Changes to an antibody Fv against a Herbaspirillum DUF4224 protein

The target is a DUF4224 domain-containing protein from Herbaspirillum, possibly just one domain of it.

Target sequence: MFLNDEELFELTGKQRASSQQKALNQMGITFRVRADGKTLVLKETIHQLFSEKPPSTPKREFKMNLEKAK

Starting Fv, with VH and VL each numbered sequentially: VH: QVQLVQSGAEVKKPGSSVKVSCKASGGSLSHIGISWVRQAPGQGLEWMGWIATFFDLTNYAQKFQGRVIITADESSNTAYMELNSLKSEDTAVYYCAKTARQLNGEPLSLLDQILDIWGQGTMVTVSS VL: DIVLTQTPLSLPVSLGDQASISCRSSQSLLLSNGDNSLHWYLQKPGQSPKLLIYKASNRASGVPDRFSGSGSGTDFTLKISRVEAEDLGVYFCSQSYNFRPLTFGAGTKLELK

Here is the predicted structure of the unmutated complex.
Amino acid sequence: MFLNDEELFELTGKQRASSQQKALNQMGITFRVRADGKTLVLKETIHQLFSEKPPSTPKREFKMNLEKAK
Amino acid sequence: QVQLVQSGAEVKKPGSSVKVSCKASGGSLSHIGISWVRQAPGQGLEWMGWIATFFDLTNYAQKFQGRVIITADESSNTAYMELNSLKSEDTAVYYCAKTARQLNGEPLSLLDQILDIWGQGTMVTVSS
Amino acid sequence: DIVLTQTPLSLPVSLGDQASISCRSSQSLLLSNGDNSLHWYLQKPGQSPKLLIYKASNRASGVPDRFSGSGSGTDFTLKISRVEAEDLGVYFCSQSYNFRPLTFGAGTKLELK
């Protein structure tokens, strides 16, 4: 399940997709960008932030991949 | 403006539990995080954990893992902190505090733990 | 956990003095957007803590401009240009870095000589 628009605003404090993506990068939260530019974050990703286990995907690598895909 | 009003002081025996309430007014718990912070007499501030009901998130400081339960009831707009297996070292003032959602016109992430409004504190005394 | 070390732990002053309080973090609190996840709280005698400075240098609403925060990364400073009686109490730094457990410095008690 991906976050809806309200959940993305609560998570990032931002309304615009580009601002959301900058905030997600700063927080180190894994996201994808849909073809129309919308931000996609899995709800499961949010719960993993506080699980005491490190994320399996390095933050820097995921950001670079998303930039290439656009 | 959100205000946080806590339940009254408690005197407890070692081995018992305490449950402190934190009622929000002027805003909904649904869109803020509530942290619990304690202060032993003459000591500093110690973060215990927090709850953000919007994302069904609860997280505890390692020291309190297994002894603390933080919950919220959105219908009564009240958060709770329960501390079990009390010891004399748990004698402290217990504060709830909310995460800021906006500061100087800037919206903030729900997960950003800048604590802008604090409850009045609840003294819990643990003695035999 | 991120450890915050405050110095001094006690700061005796006369009214009208300048005061300076240091907070040092065990790791950088600087985020990629240039913000530092370091905040300052004041606890006046008999009161709850109040937010004073957020993100190292931004005053919370209603905080007088005699309070200023500075620093970046691991070293942060809170300054009071002219101490007034209402400024007395214990100052705590706190960090909220990237989903880490929230931690506080041990506090600095600002008190009259």
């Amino acid at each position: 399940m991906f976050l809806n628009d309200e959940e993305l605003f609560e998570l990032t404090g931002k309304q615009r997709a580009s601002s959301q993506q900058k905030a997600l990068n700063q927080m180190g939260i894994t996201f994808r960008v849909r073809a129309d530019g919308k931000t996609l974050v899995l709800k499961e990703t949010i719960h993993q932030l506080f699980s005491e286990k490190p994320p399996s995907t390095p933050k820097r690598e995921f950001k670079m991949n998303l930039e290439k895909a656009k | 403006q959100v205000q946080l009003v806590q339940s009254g002081a408690e005197v407890k025996k070692p081995g018992s539990s305490v449950k402190v309430s934190c009622k929000a007014s002027g805003g909904s718990l649904s869109h803020i995080g509530i942290s619990w912070v304690r202060q032993a007499p003459g000591q500093g501030l110690e973060w215990m954990g927090w709850i953000a009901t919007f994302f069904d998130l609860t997280n505890y400081a390692q020291k309190f893992q297994g002894r603390v339960i933080i919950t919220a009831d959105e219908s009564s707009n009240t958060a709770y902190m329960e501390l079990n297996s009390l010891k004399s070292e748990d004698t402290a003032v217990y504060y709830c505090a909310k995460t800021a959602r906006q500061l100087n016109g800037e919206p903030l992430s729900l997960l950003d733990q800048i604590l802008d409004i604090w409850g009045q504190g609840t003294m819990v005394t643990v003695s035999s | 956990d991120i450890v915050l070390t405050q110095t001094p732990l006690s700061l005796p002053v006369s009214l009208g003095d300048q005061a300076s309080i240091s907070c040092r973090s065990s790791q950088s609190l600087l985020l990629s957007n240039g913000d530092n996840s370091l905040h300052w709280y004041l606890q006046k005698p008999g009161q709850s803590p109040k937010l004073l400075i957020y993100k190292a240098s931004n005053r919370a609403s209603g905080v007088p401009d005699r309070f200023s925060g500075s620093g970046s990364g691991t070293d942060f400073t809170l300054k009071i240009s002219r101490v007034e009686a209402e400024d007395l109490g214990v100052y705590f730094c706190s960090q909220s870095y990237n989903f880490r457990p929230l931690t506080f410095g041990a506090g600095t008690k600002l008190e009259l000589k």

Every structure and outcome here is a model's prediction of the interface, not a laboratory measurement.

Trial 1. The starting design, the first incumbent, takes two changes: VH Phe55 to Tyr and VH Leu110 to Arg. Phe55, in CDR-H2, rests against target Glu7, Glu10, Leu11 and Ile46, and its backbone hydrogen-bonds to target His47. Leu110, in CDR-H3, shares a backbone hydrogen bond with target Glu10. Per the model, the pair probably lowers affinity sharply. No reliable placement emerges for this variant. A hydroxyl may be unwelcome beside Leu11 and Ile46, but the arginine could equally be responsible.

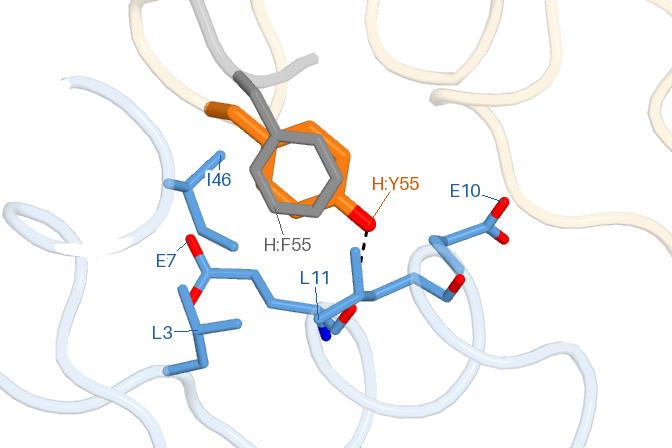
VH Phe55 to Tyr, with the old side chain gray, the new one orange, and target Leu3, Glu7, Glu10, Leu11 and Ile46 blue. Throughout, dashed lines are the polar contacts of just the one model drawn; the text follows the consensus of the predictions, so the two can differ.

Trial 2. VH Phe54 goes to Trp and VH Leu110 to Ile. Phe54, in CDR-H2, lies across target Glu6, Glu7 and Glu10, and Leu110 holds its backbone bond to Glu10. The predicted verdict is an impaired binder. Trp54 hydrogen-bonds to target Glu10 and, through its backbone, Lys43, but leaves Glu6 and Glu7. Ile110 keeps the backbone bond, while VH Phe55 slips off target Glu10 and Ile46. The new bonds apparently do not repay the lost packing, though neither change is isolated.

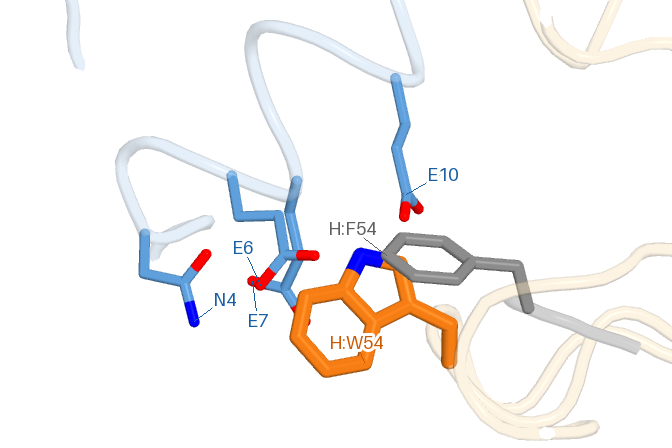
VH Phe54 to Trp, beside target Asn4, Glu6, Glu7 and Glu10.

Trial 3. VH Arg101, a CDR-H3 residue forming a salt bridge with target Glu10, changes to Met. The modelled grip on the target loosens. Methionine still touches Glu10 but has no charge to pair with its carboxylate, which likely accounts for the decline.

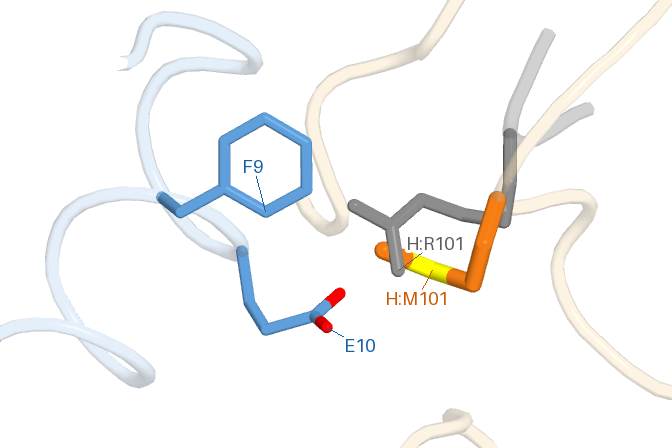
VH Arg101 to Met, near target Phe9 and Glu10.

Trial 4. VH His31 changes to Lys and VH Pro107 to Tyr. His31, in CDR-H1, only grazes target Glu6 and Glu10, and Pro107, in CDR-H3, sits against target Gly13. The mutant is expected to bind more avidly than the incumbent, and both changes carry forward. Lys31 forms salt bridges with both glutamates, and Tyr107 contacts target Phe9 as well as Gly13. A flexible cation suits this acidic helix face, and an aromatic ring suits Phe9, so either or both may supply the gain.

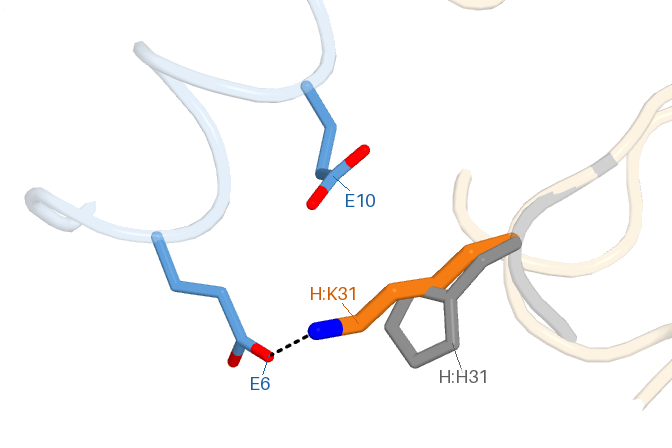
VH His31 to Lys, with target Glu6 and Glu10.

Trial 5. VL Leu31, in CDR-L1 and touching target Gln26, changes to Asn. Predicted binding stays about where it is, and the incumbent is kept. Asn31 touches Gln26 too, suggesting that contact with this polar residue does not need a hydrophobic side chain.

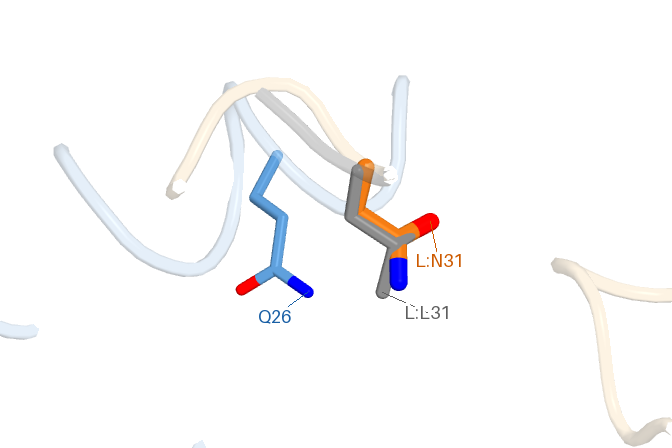
VL Leu31 to Asn, next to target Gln26.

Trial 6. VH Phe54 goes to Pro and VL Phe99 to Leu. Phe54 spans target Glu6, Glu7 and Glu10, while Phe99, in CDR-L3, meets target Met27, Ile29, Leu49 and Phe50. The model indicates that affinity probably falls steeply. Pro54 retains only Glu10, Leu99 retains only Leu49, and VH Lys31 loses its salt bridge to target Glu10. Both sites give up packing, and proline may also strain CDR-H2; this trial cannot separate those effects.

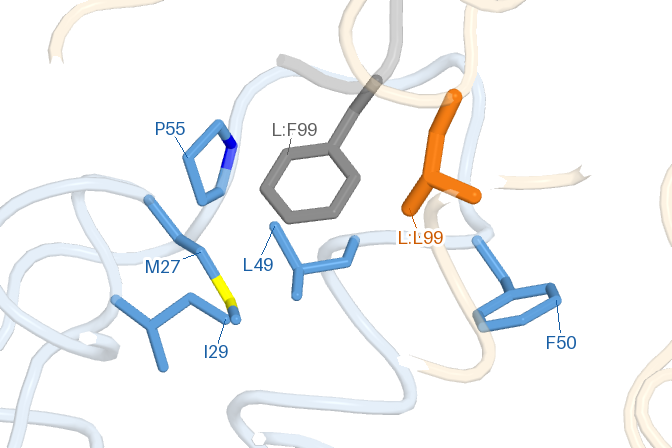
VL Phe99 to Leu, among target Met27, Ile29, Leu49, Phe50 and Pro55.

Trial 7. VH Asn59 changes to Leu and VH Leu108 to Ile. Asn59, in CDR-H2, lies against target Phe50, and Leu108, in CDR-H3, just brushes target Glu10 and Gly13. The computed verdict is a badly impaired binder. The Fv shifts on the target, with Leu59 still against Phe50 and Ile108 making no lasting contact. Branching near the backbone at 108 could reshape CDR-H3, but the contacts do not reveal which change drives the shift.

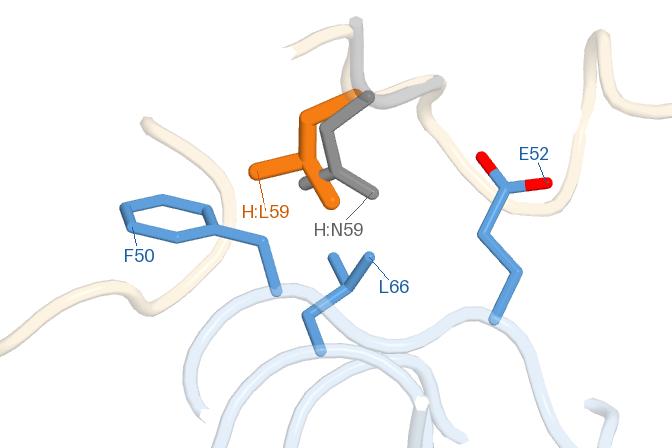
VH Asn59 to Leu, with the old binder laid onto the new pose and target Phe50, Glu52 and Leu66 drawn.

Trial 8. VH Arg101, salt-bridged to target Glu10, changes to Lys. The variant's grip is predicted to loosen. Lys101 preserves that bridge, but VH Lys31 loses its own bridge to Glu10. Together with the methionine result, this suggests that charge is only part of the requirement: arginine's reach and flat guanidinium may let both VH residues engage the same glutamate.

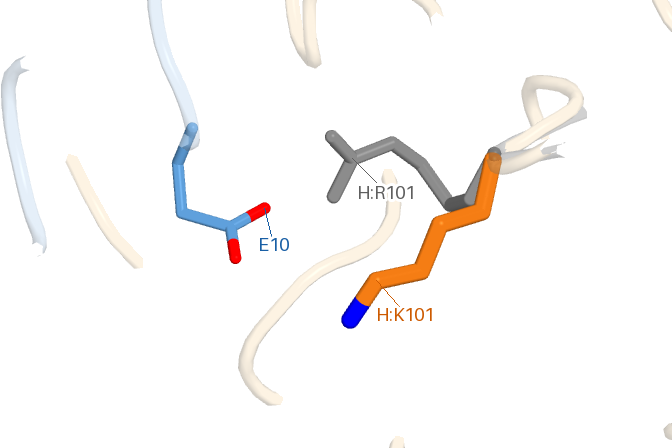
VH Arg101 to Lys, facing target Glu10.

Trial 9. VH Leu110, which touches target Glu10 and bonds to it backbone to backbone, changes to Asn. By prediction, the mutant should bind less avidly than the incumbent. Asn110 keeps both interactions and adds another hydrogen bond to Glu10, so the contacts do not explain the loss. Leucine's shape and hydrophobicity may help support the loop.

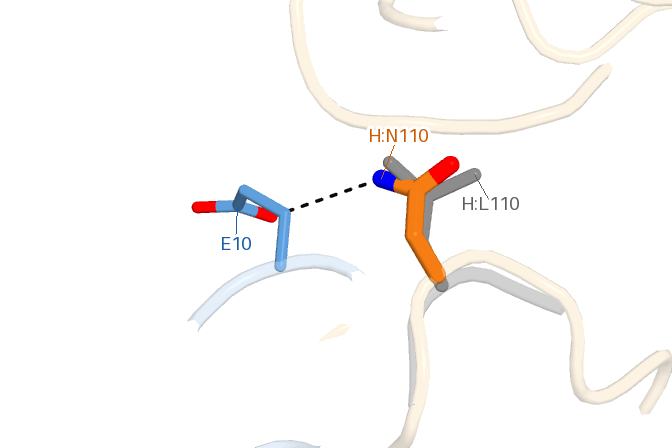
VH Leu110 to Asn, alongside target Glu10.

Trial 10. VH Tyr107, lying against target Phe9 and Gly13, changes to Glu. Predicted binding goes down. Glu107 still reaches Phe9 but no longer Gly13. The likely costs are the missing aromatic ring and a negative charge placed near an already acidic helix.

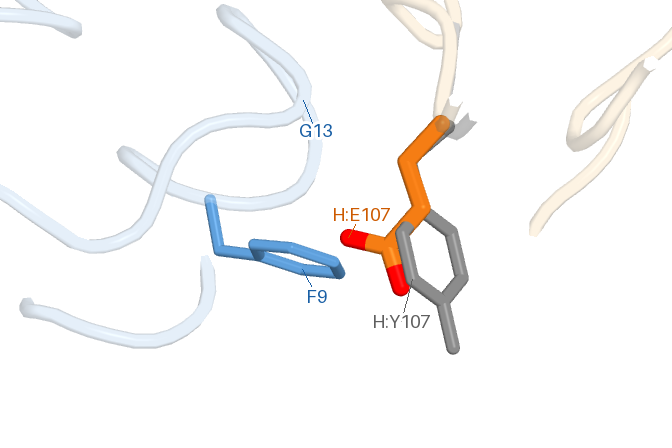
VH Tyr107 to Glu, with target Phe9 and Gly13.

Trial 11. VL Phe99 changes to Leu, this time alone. The phenylalanine contacts target Met27, Ile29, Leu49 and Phe50. According to the model, the change probably boosts affinity, and the variant becomes the incumbent. Leu99 touches only Leu49, while VH Ser109 regains a contact with target Thr12 that the starting design had. Less contact at 99 does not explain a gain, though a smaller hydrophobe may let the neighbouring loops settle. The result points to VH Pro54 as the likely liability in trial 6.

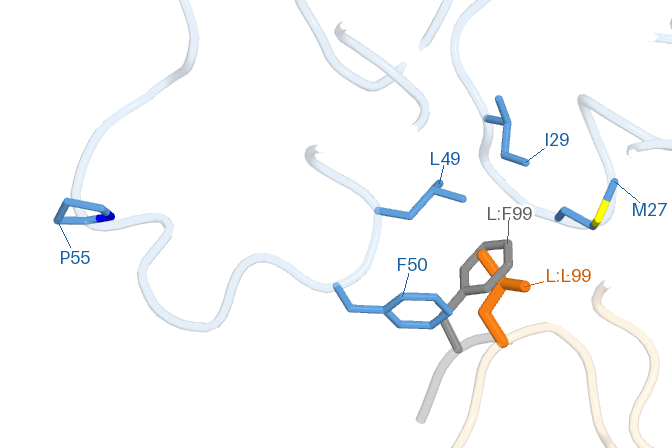
VL Phe99 to Leu, shown with target Met27, Ile29, Leu49, Phe50 and Pro55.

Trial 12. VH Leu111, a CDR-H3 residue nestled against target Leu11, changes to Arg. The predicted verdict is a severely impaired binder. The model finds no dependable arrangement of the complex. Forcing a long, charged side chain into a leucine-to-leucine contact probably disrupts a hydrophobic part of the interface.

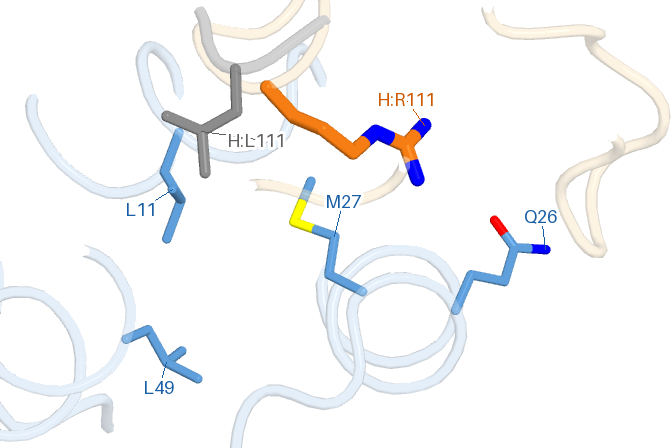
VH Leu111 to Arg, with target Leu11, Gln26, Met27 and Leu49.

Trial 13. VH Asn59 goes to Trp and VL Asn33 to Ser. Asn59 touches target Phe50, and the backbone of Asn33, in CDR-L1, hydrogen-bonds to target Gln26. The modelled grip neither tightens nor loosens appreciably, so the incumbent stays. Trp59 reaches target Pro54 as well as Phe50, and Ser33 keeps the backbone bond while adding another to Gln26. Both sites seem to accept these residues without benefit, unless their effects cancel.

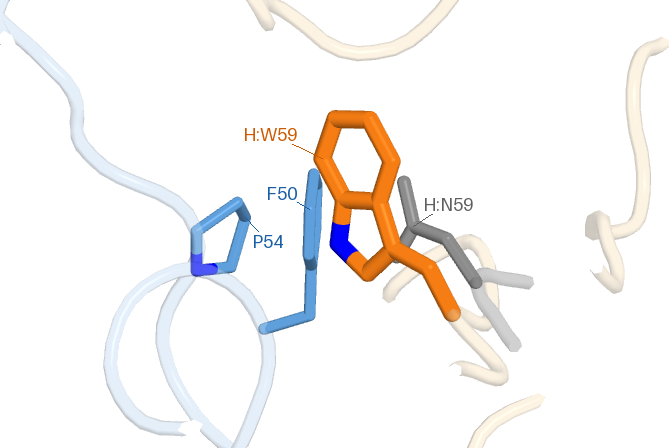
VH Asn59 to Trp, beside target Phe50 and Pro54.

Trial 14. VH Phe54 changes to Leu and VH Arg101 to Lys. Phe54 covers target Glu6, Glu7 and Glu10, and Arg101 pairs with Glu10. The mutant is expected to bind far less avidly than the incumbent. Leu54 loses Glu6, and although Lys101 bridges to Glu10, VH Lys31 again stops doing so. Lys101 alone was harmful in trial 8, and the larger drop here suggests an added cost from removing the ring at 54.

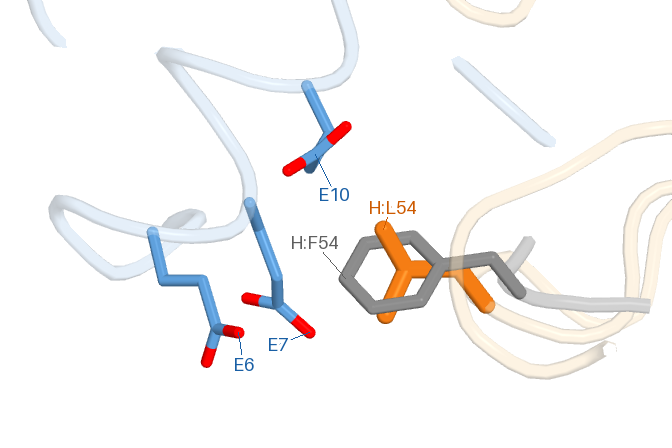
VH Phe54 to Leu, over target Glu6, Glu7 and Glu10.

Trial 15. VH Phe54 goes to Arg and VL Ser32 to Ala. Phe54 rests on target Glu6, Glu7 and Glu10, while Ser32, in CDR-L1, hydrogen-bonds to target Gln26 through backbone and side chain. Computed binding goes down a long way. Arg54 gains a salt bridge to Glu6 but gives up the broad packing, and Ala32 scarcely reaches Gln26. Either loss could matter, and the new charge pair is apparently not enough to compensate.

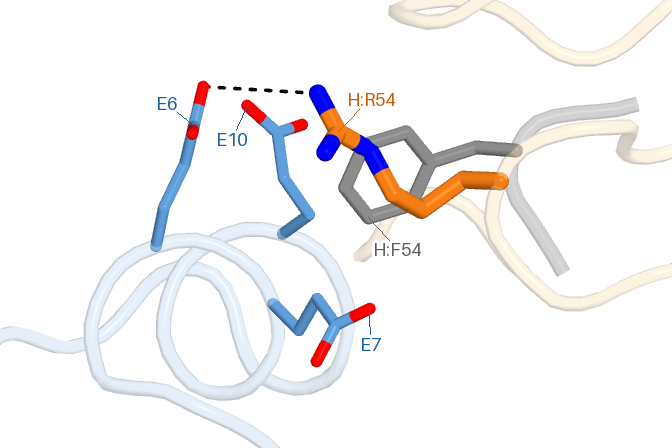
VH Phe54 to Arg, near target Glu6, Glu7 and Glu10.

Trial 16. VH Tyr107, which in this incumbent contacts target Phe9, changes to Phe. Per the model, affinity probably remains much the same, and the tyrosine is retained. Phe107 touches target Phe9 and Gly13. Set beside the glutamate result, this suggests that the ring does the work and the hydroxyl is dispensable.

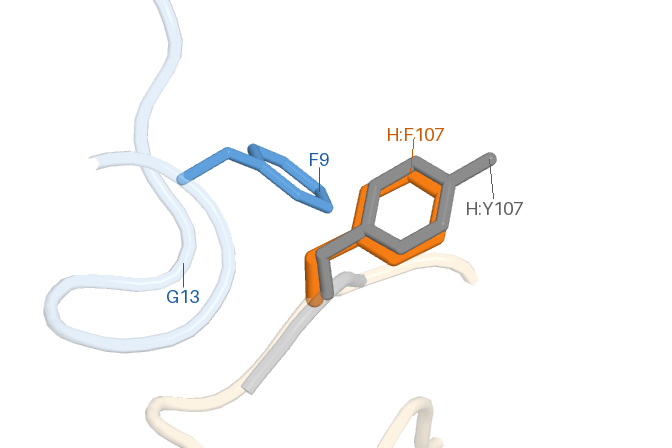
VH Tyr107 to Phe, against target Phe9 and Gly13.

Trial 17. VH Phe54 changes to Ala and VH Leu108 to Asn. Phe54 lies along target Glu6, Glu7 and Glu10, and Leu108 makes only glancing contact with target Gly13. The predicted verdict is a greatly impaired binder. Ala54 is left with a faint touch on Glu7, while Asn108 remains as marginal as the leucine. The lost ring is the more visible explanation, but both variants altered at 108 fare poorly, so a structural role for Leu108 remains possible.

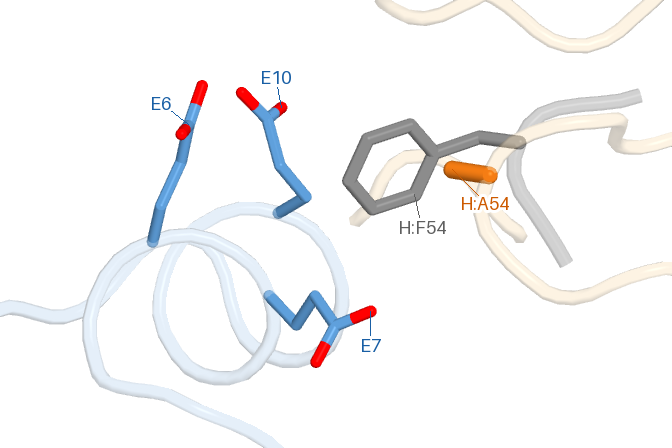
VH Phe54 to Ala, with target Glu6, Glu7 and Glu10.

The best design overall is the incumbent from trial 11, carrying VH His31 to Lys, VH Pro107 to Tyr and VL Phe99 to Leu. It is predicted to bind far better than the starting design, with moderate confidence in the modelled interface.

Final Fv: VH: QVQLVQSGAEVKKPGSSVKVSCKASGGSLSKIGISWVRQAPGQGLEWMGWIATFFDLTNYAQKFQGRVIITADESSNTAYMELNSLKSEDTAVYYCAKTARQLNGEYLSLLDQILDIWGQGTMVTVSS VL: DIVLTQTPLSLPVSLGDQASISCRSSQSLLLSNGDNSLHWYLQKPGQSPKLLIYKASNRASGVPDRFSGSGSGTDFTLKISRVEAEDLGVYFCSQSYNLRPLTFGAGTKLELK

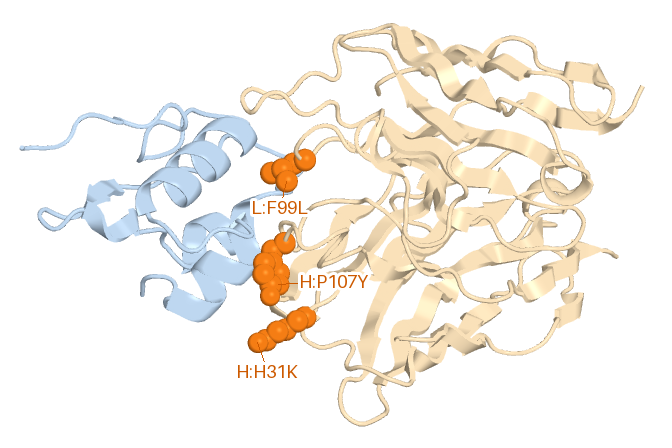
The whole final complex, with the target pale blue, the binder pale orange and the side chains that differ from the start as orange spheres.

The predictions favor a binder that meets the target's acidic helix with well-placed positive charges and aromatic rings. VH Arg101 pairs with target Glu10 and does better than Lys or Met, while VH Lys31, introduced together with Tyr107, bridges target Glu6 and Glu10. VH 107 is best given Tyr or Phe against target Phe9, and Glu should be avoided there. VH Phe54 is worth keeping across target Glu6, Glu7 and Glu10: every variant replacing it does worse, although each carries a second change.

On the target's hydrophobic surface, the favored design has VH Phe55 against Leu11 and Ile46, VH Leu111 against Leu11, and VH Trp50 and Leu57 against Phe50. Arg at VH 111 is strongly disfavored, and VL 99 prefers Leu to Phe beside target Leu49. VH Ser109 and Leu110 hydrogen-bond to the target backbone at Leu11 and Glu10, and no variant tried supports replacing the leucine at VH 108 or 110. Around target Gln26, VL 31 accepts Leu or Asn and VL 33 appears to accept Asn or Ser, while the hydrogen-bonding VL Ser32 is safer kept. Throughout, an extra hydrogen bond or salt bridge is a poor reason to give up a side chain that already fits.